# Editing an antibody against a bacterial sulfurtransferase

A lysine beside a tryptophan marks the largely helical site on this sulfurtransferase from Gammaproteobacteria. The binder was an antibody Fv. All structures and binding outcomes described here were computed, and none was measured.

Target sequence: MNEQQASTAFDRDGFLNEPADWNETLAASIAQRDGINDLTPAHWKVLLSLREHYQRHHSPPLFRHICYVFEFERHCIEHLFPSQREPWRIAGLPNPGEETKTYM

Starting design: VH: QVQLVQSGAEVKKPGSSVKVSCKASGYTFRYFDINWVRQAPGQGLEWMGRVLPIFKRTDYAEKFKKRVTITADKSTSTAYMELSSLRSEDTAVYYCARDSLSIGALAYWGQGTLVTVSS VL: EIVLTQSPDFQSVTPKEKVTITCSANSAVKKIYWYQQKPDQSPKLWVHGTSNLASGVPSRFSGSGSGTDFTLTINSLEAEDAATYYCHHNKEGSGTFGGGTKVEIK

Predicted starting complex, target first:
Amino acid sequence: MNEQQASTAFDRDGFLNEPADWNETLAASIAQRDGINDLTPAHWKVLLSLREHYQRHHSPPLFRHICYVFEFERHCIEHLFPSQREPWRIAGLPNPGEETKTYM
Amino acid sequence: QVQLVQSGAEVKKPGSSVKVSCKASGYTFRYFDINWVRQAPGQGLEWMGRVLPIFKRTDYAEKFKKRVTITADKSTSTAYMELSSLRSEDTAVYYCARDSLSIGALAYWGQGTLVTVSS
Amino acid sequence: EIVLTQSPDFQSVTPKEKVTITCSANSAVKKIYWYQQKPDQSPKLWVHGTSNLASGVPSRFSGSGSGTDFTLTINSLEAEDAATYYCHHNKEGSGTFGGGTKVEIK
């Protein structure tokens, strides 16, 4: 993806415009923009879990549930990501809007 | 619908190798672990290992580590388990199974492949 | 390595009676999974997250426990419940099964 295509692929909040375009290379690119230069296996478990949950339910999961499923410590999201916004954006999920963002 | 379809039964001699296939459909193959579990006649379930196809990352049970090779071919959505230096005690049904990332369980199972090792 | 020990290995139980199966881990896990297997069939996910019944599992089944000690209960045994039950964990990237508990109708 060239630089021009990358700049039009995201909305002004940094969310992917077309979720079907998501792949592991794009996820790493978004993560780098969010200050995460190395996606560890734990990062990938969270990201892929978010995508599967959204595909099944069309809603955000409880992040503490993801930590529980993988036997991570209770606050694993805060240790892996700067906040709860980054994993949603890096997973290429649709922009949740202003009100949904507050509970993320 | 998630489906895992395995290759057919095999009869092998001691000292040879067997390679069992697991063809996946109904999901994006490269993003989910494929696990291999075996069951000898009248015995319990025994986890052998897994592969995450996107990174070709494998984890093997210590018991099998020196004899098992688990691979994945993303272009055909097929995982393989190869067990070498076969012995009679390797006679078992071999299952492939896929994780559910939302619950962490082996939610989807292949039909099993009987491998019989006899002289 | 986490080792799961199931008890008993075998139960023969009168219909409508309660069945209790235990699974003990040699170190703590956050949850256990249970699988049901009938002869000549693949295992089926039965309970996940210790206490959540998989789709289609009758409400007479329940799971409980924490730490190292977990239980699968059938509060009124039906004929179709005759099977072997396995507990499973997925901690530390490895997955191991308990030895299984075979339940038969007396």

Heavy- and light-chain residues carry the prefixes H: and L:, and target residues carry none. Numbering is sequential along each chain, not by an antibody scheme.

Initially, heavy-chain CDR-H1 (H:30–33) and CDR-H2 (H:54–55) met W22, E24, W44, K45, L48 and E52. CDR-H3 (H:98–104) lay around L48, S49 and E52, and light-chain CDR-L1 (L:30–31) met Y68–F72. Each step edited the running best and was compared with it.

## H:R30→T, H:L101→V, L:K31→R

Editing these three loops together greatly reduced predicted binding. H:R30 had formed a salt bridge with E24, H:L101 had packed against L48, S49 and F70, and L:K31 had paired with E71. The variant could not be placed reliably, leaving the cause unclear. The starting design was kept.

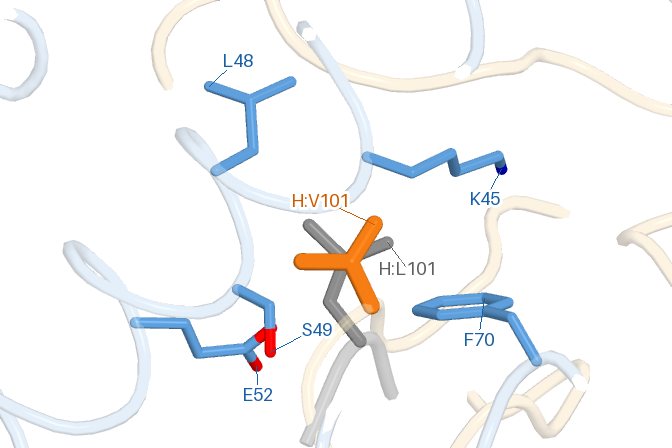
H:L101→V near K45, L48, S49, E52 and F70, with old side chains gray, new ones orange and target residues blue. Each close-up shows one of several predicted models, with close polar atoms joined by dashes; the discussion ignores those that don't recur across predictions.

## H:F55→L, H:L101→D, L:K30→S

This combination was computed to be unfavorable and was dropped. H:L55 added P41 to its W44 contact, while L:S30 lacked lysine's hydrogen bond to the F72 backbone. H:D101 gained a salt bridge with K45 but lost L48, suggesting that charge was a poor exchange for nonpolar packing.

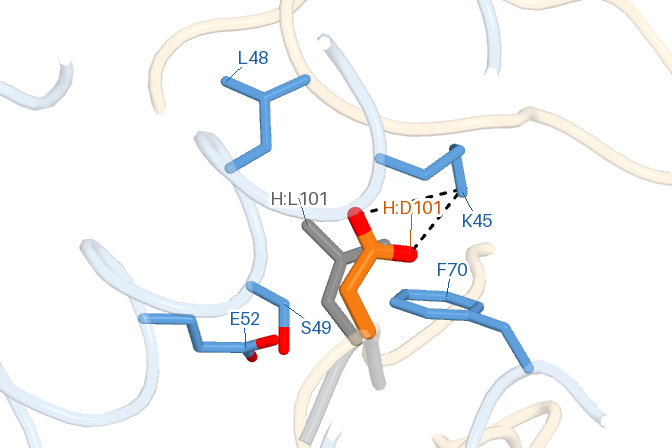
H:L101→D beside K45, L48, S49, E52 and F70.

## H:S102→L, H:G104→N, L:K31→I

With these edits to CDR-H3 and CDR-L1, predicted binding improved, giving a new running best. H:L102 traded serine's hydrogen bonds to E52, R56 and H65 for packing against E52, H53 and R56. Glycine had only grazed V69, whereas H:N104 hydrogen-bonded to its backbone and packed against V69 and F70.

L:I31 stayed against Y68 and V69 without the E71 salt bridge, and L:H89 in CDR-L3 gained a hydrogen bond to E71. Broader packing may have outweighed the lost polar contacts, though no edit was isolated.

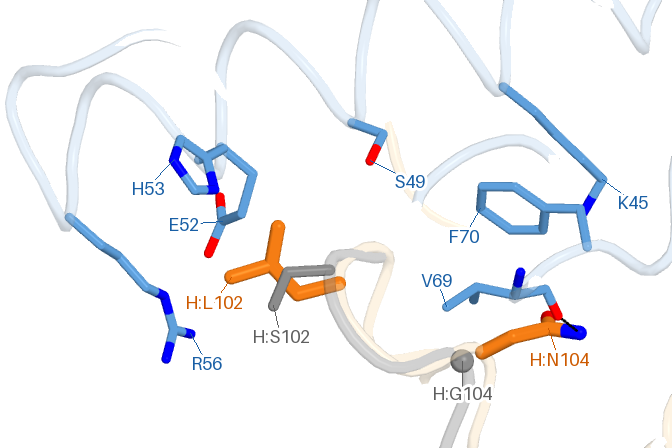
H:S102→L and H:G104→N among K45, S49, E52, H53, R56, V69 and F70.

## H:F32→Y, H:F55→M, H:L101→T, H:L102→V

These heavy-chain edits left predicted binding essentially unchanged and were not kept. H:Y32, like phenylalanine, only brushed E52. H:M55 spread from W44 to T40 and P41, and H:T101 retained L48 while adding hydrogen bonds to L48, S49 and E52. The shorter H:V102 no longer reached R56, so gains and losses may have canceled.

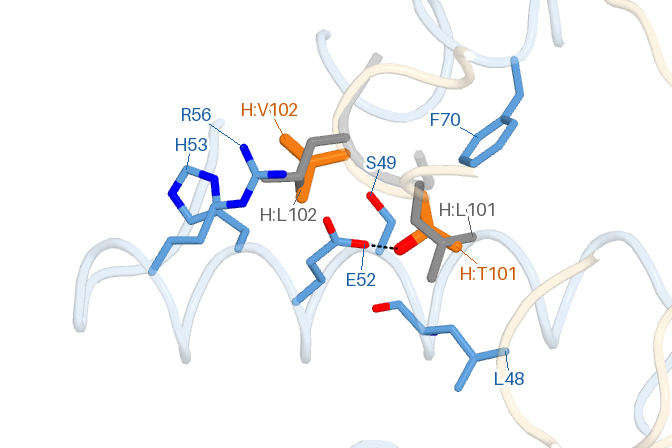
H:L101→T and H:L102→V with L48, S49, E52, H53, R56 and F70.

## H:F32→K, H:F55→W, H:L101→Y

A lysine and two large aromatics together reduced predicted binding, so the running best stood. H:K32 formed a salt bridge with E52, and H:Y101 reached S49 and F70 as well as L48. However, H:W55 lost W44, and the unedited H:D33 lost its salt bridge with K45. The larger rings may have displaced the loops.

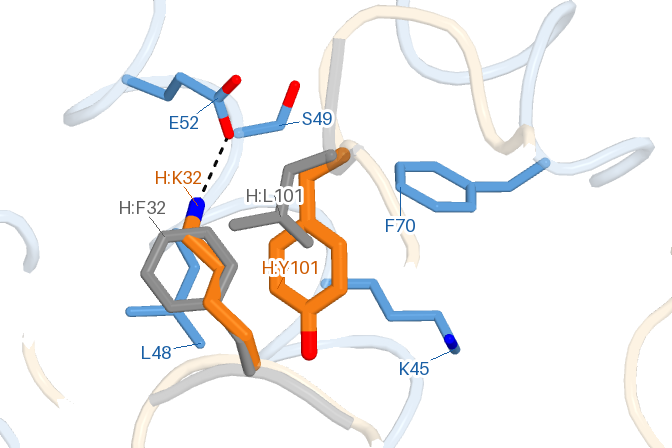
H:L101→Y and H:F32→K near K45, L48, S49, E52 and F70.

## H:D33→L, L:K30→Q, L:E92→Q

Removing these three charges was computed to be unfavorable, and the variant was set aside. H:L33 could not pair with K45, which now lay near the positive H:R50, a likely source of repulsion. L:Q30 stayed on E71, but L:H89 lost its hydrogen bond there. In CDR-L3, L:Q92 lost glutamate's faint contacts with P41, K45 and F72.

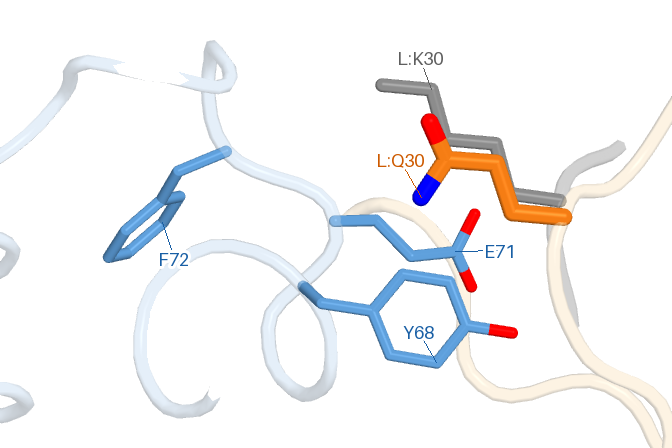
L:K30→Q beside Y68, E71 and F72.

## H:L101→Q, H:L102→H, H:N104→Y

After these CDR-H3 edits, predicted binding was sharply reduced, and none was retained. They replaced the leucines on L48 and H53 with more polar residues, and the asparagine on V69 with a bulky ring. Either change could have disturbed the fit, but no trustworthy arrangement emerged to show how.

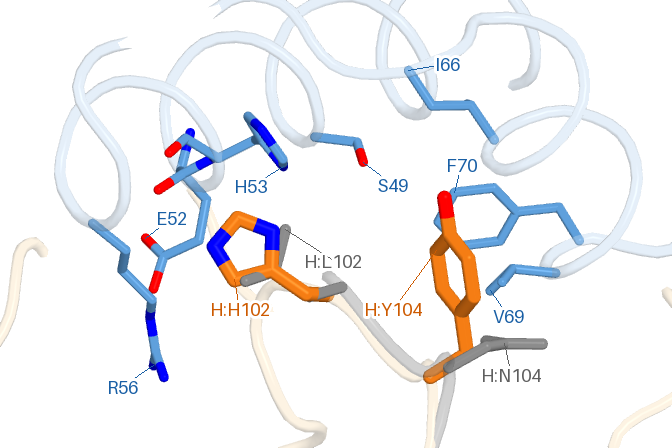
H:L102→H and H:N104→Y, overlaid on the earlier design's pose, with S49, E52, H53, R56, I66, V69 and F70.

## H:D33→W, L:I31→K, L:H89→Y

This set was computed to be strongly unfavorable and was discarded. H:W33 and L:Y89 made no lasting contacts, forfeiting the K45 salt bridge and the E71 hydrogen bond. The restored L:K31 bonded to the Y68 backbone, but both it and H:N104 lost V69. Large rings seemed poor substitutes for compact partners of charged residues.

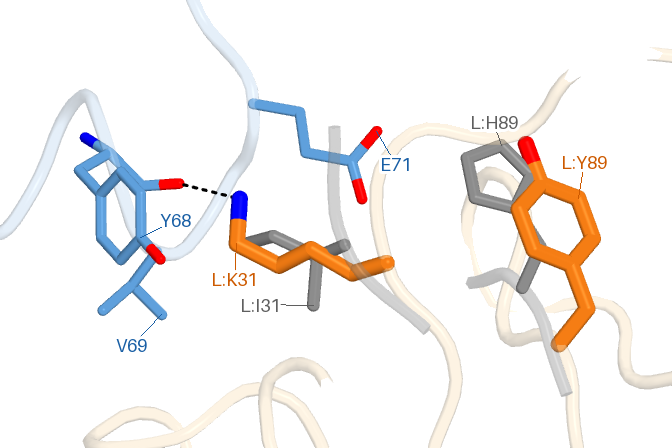
L:I31→K and L:H89→Y near Y68, V69 and E71.

## H:D33→W, H:F55→W, L:I31→L, L:N90→E

Predicted binding was greatly reduced by these edits, and the running best remained. Tryptophans replaced partners of K45 and W44, leucine altered the branching that had met Y68 and V69, and glutamate introduced negative charge where L:N90 had grazed E71. Crowding or repulsion was plausible, but the modeled complex was too uncertain to tell.

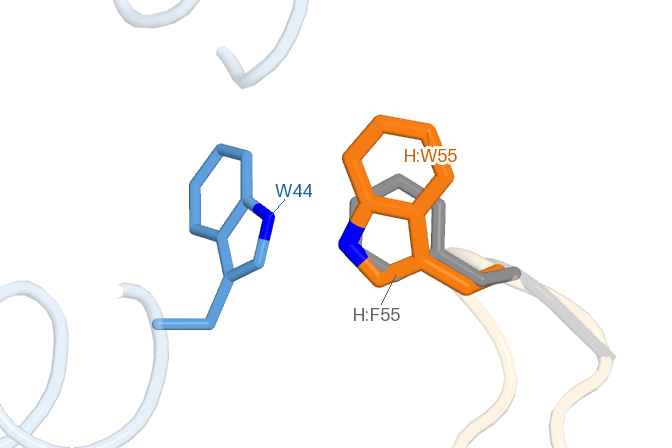
H:F55→W beside W44, superimposed on the earlier design's pose.

## H:L101→E, H:L102→E, H:N104→K

Placing three charges in CDR-H3 was computed to be highly unfavorable, and they were not carried forward. No dependable pose was found. The glutamates replaced leucines close to the acidic E52, and lysine replaced the partner of V69 and F70, so repulsion and the cost of burying charge were possible causes.

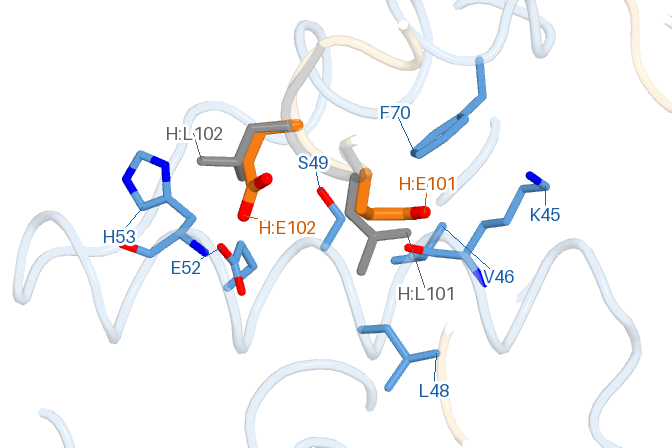
H:L101→E and H:L102→E, laid onto the earlier design's pose, with K45, V46, L48, S49, E52, H53 and F70.

## H:I103→Y, H:N104→V, L:E92→V

These edits to CDR-H3 and CDR-L3 also greatly reduced predicted binding and were dropped. H:I103 had only skimmed V69, and L:E92 had been similarly peripheral. Valine's side chain could not reproduce the hydrogen bonding of H:N104, which may have mattered, although the new contacts could not be established.

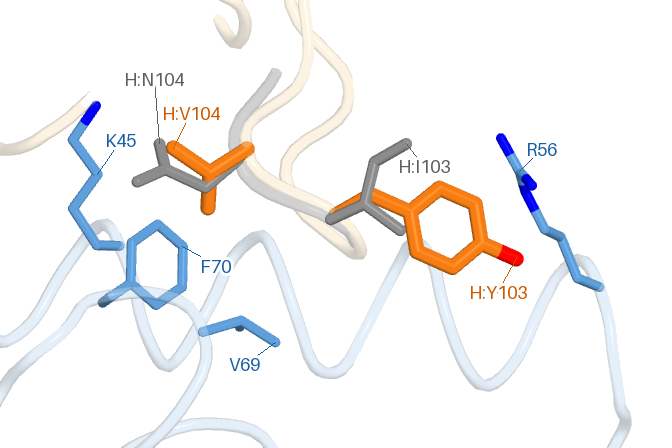
H:N104→V and H:I103→Y near K45, R56, V69 and F70.

## H:Y31→W, H:L101→Q, L:Y33→I

With this trio, predicted binding fell steeply, leaving the running best in place. H:W31 still packed against W22 and L48 but lost tyrosine's hydrogen bond to E24. H:Q101 retained L48 and added S49 and E52, while L:I33 lost a marginal V69 contact. The H:D33–K45 salt bridge also disappeared, suggesting that CDR-H1 had lost two polar anchors.

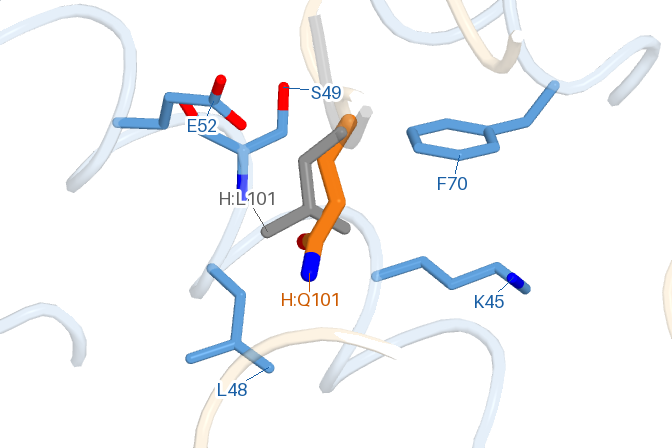
H:L101→Q among K45, L48, S49, E52 and F70.

## H:F32→H, H:F55→L, L:K30→R

This combination was computed to be favorable and became the running best. H:H32 remained at the fringe of E52. H:L55 added P41 to W44, and H:I54 also reached W44. Whereas lysine had only packed against E71, L:R30 also met Y68 and hydrogen-bonded to the backbones of C67, Y68 and F72, as suits arginine's several donors. H:F55→L had earlier appeared in an unfavorable set, so its own contribution remained uncertain.

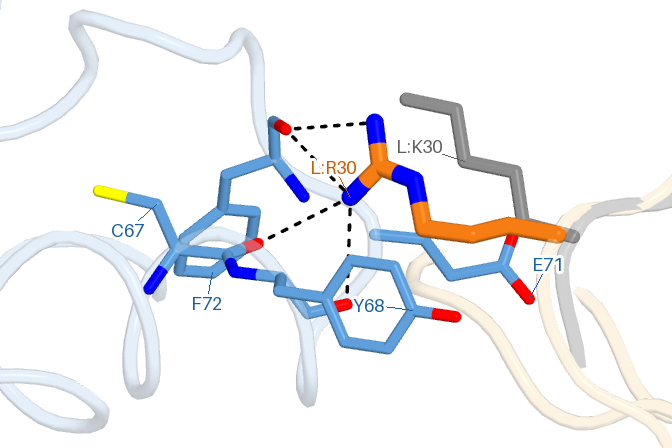
L:K30→R with C67, Y68, E71 and F72.

## H:L102→N, L:R30→Y, L:I31→F

An asparagine in CDR-H3 and two aromatics in CDR-L1 sharply reduced predicted binding and were not adopted. H:N102 hydrogen-bonded to E52 but left H53 and R56. L:Y30 exchanged arginine's backbone bonds for packing on E73 and R74, and both L:F31 and H:N104 lost V69. The loops appeared to have slid toward E71–R74.

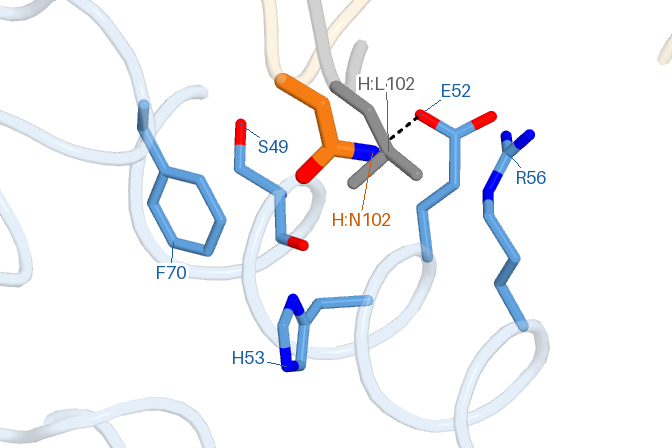
H:L102→N near S49, E52, H53, R56 and F70.

## H:R30→T, H:L52→M, H:A107→E, L:R30→L

Predicted binding improved with these four edits, which were kept. The flexible H:M52 in CDR-H2 extended leucine's P41 contact to W44. L:L30 lost arginine's hydrogen bonds but still packed against Y68 and E71, and its backbone bonded to E71. H:L101 also regained a backbone bond to S49.

H:T30 gave up the E24 salt bridge, which therefore seemed dispensable, and H:107 made no steady contact before or after. Added packing may have helped, but the contacts did not fully explain the gain.

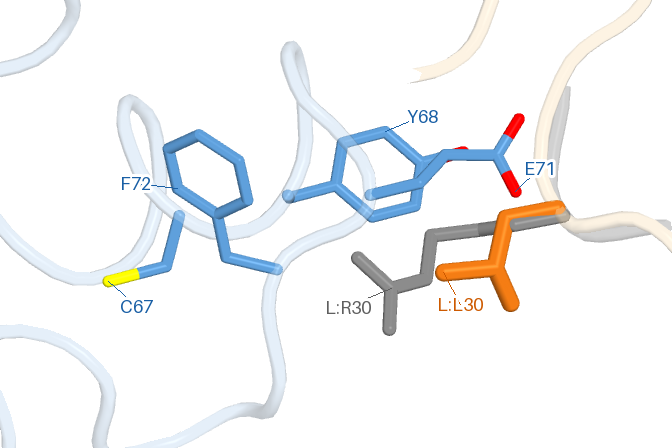
L:R30→L beside C67, Y68, E71 and F72.

## The resulting design

That variant was the overall best, with a confidently modeled interface and predicted binding far above the start. It carried H:R30→T, H:F32→H, H:L52→M, H:F55→L, H:S102→L, H:G104→N, H:A107→E, L:K30→L and L:K31→I.

Final design: VH: QVQLVQSGAEVKKPGSSVKVSCKASGYTFTYHDINWVRQAPGQGLEWMGRVMPILKRTDYAEKFKKRVTITADKSTSTAYMELSSLRSEDTAVYYCARDSLLINALEYWGQGTLVTVSS VL: EIVLTQSPDFQSVTPKEKVTITCSANSAVLIIYWYQQKPDQSPKLWVHGTSNLASGVPSRFSGSGSGTDFTLTINSLEAEDAATYYCHHNKEGSGTFGGGTKVEIK

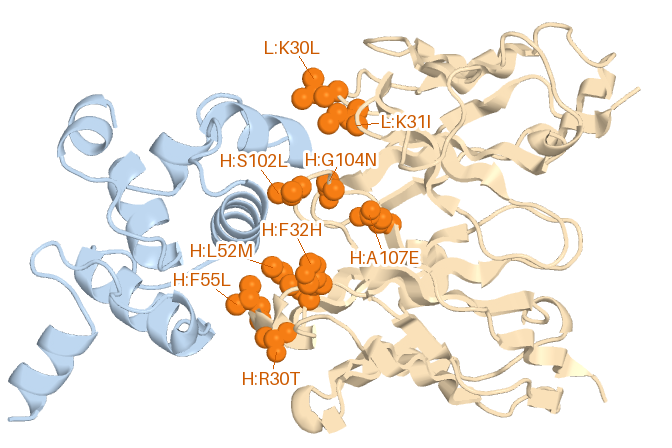
The whole final complex, with the target pale blue, the binder pale orange and side chains differing from the start as orange spheres.

## What the target asks of a binder

The predictions favored aliphatic packing across the site: methionine at H:52 and leucine at H:55 on P41 and W44, leucines at H:101 and H:102 along L48–R56, and leucine at L:30 with isoleucine at L:31 around Y68, V69 and E71. Arginine at L:30 also featured in a favorable set.

They also favored a few well-placed polar groups: H:Y31 for E24, H:D33 and H:D99 for K45, H:N104 for the V69 backbone, and L:H89 for E71. Every variant seen to lose the H:D33–K45 bridge had reduced predicted binding.

The computed results argued against charge at H:101 or H:102, replacement of H:N104, tryptophan at H:31, H:33 or H:55, and aromatics at L:30 and L:31. Because edits always came in groups, these preferences were inferences from combinations.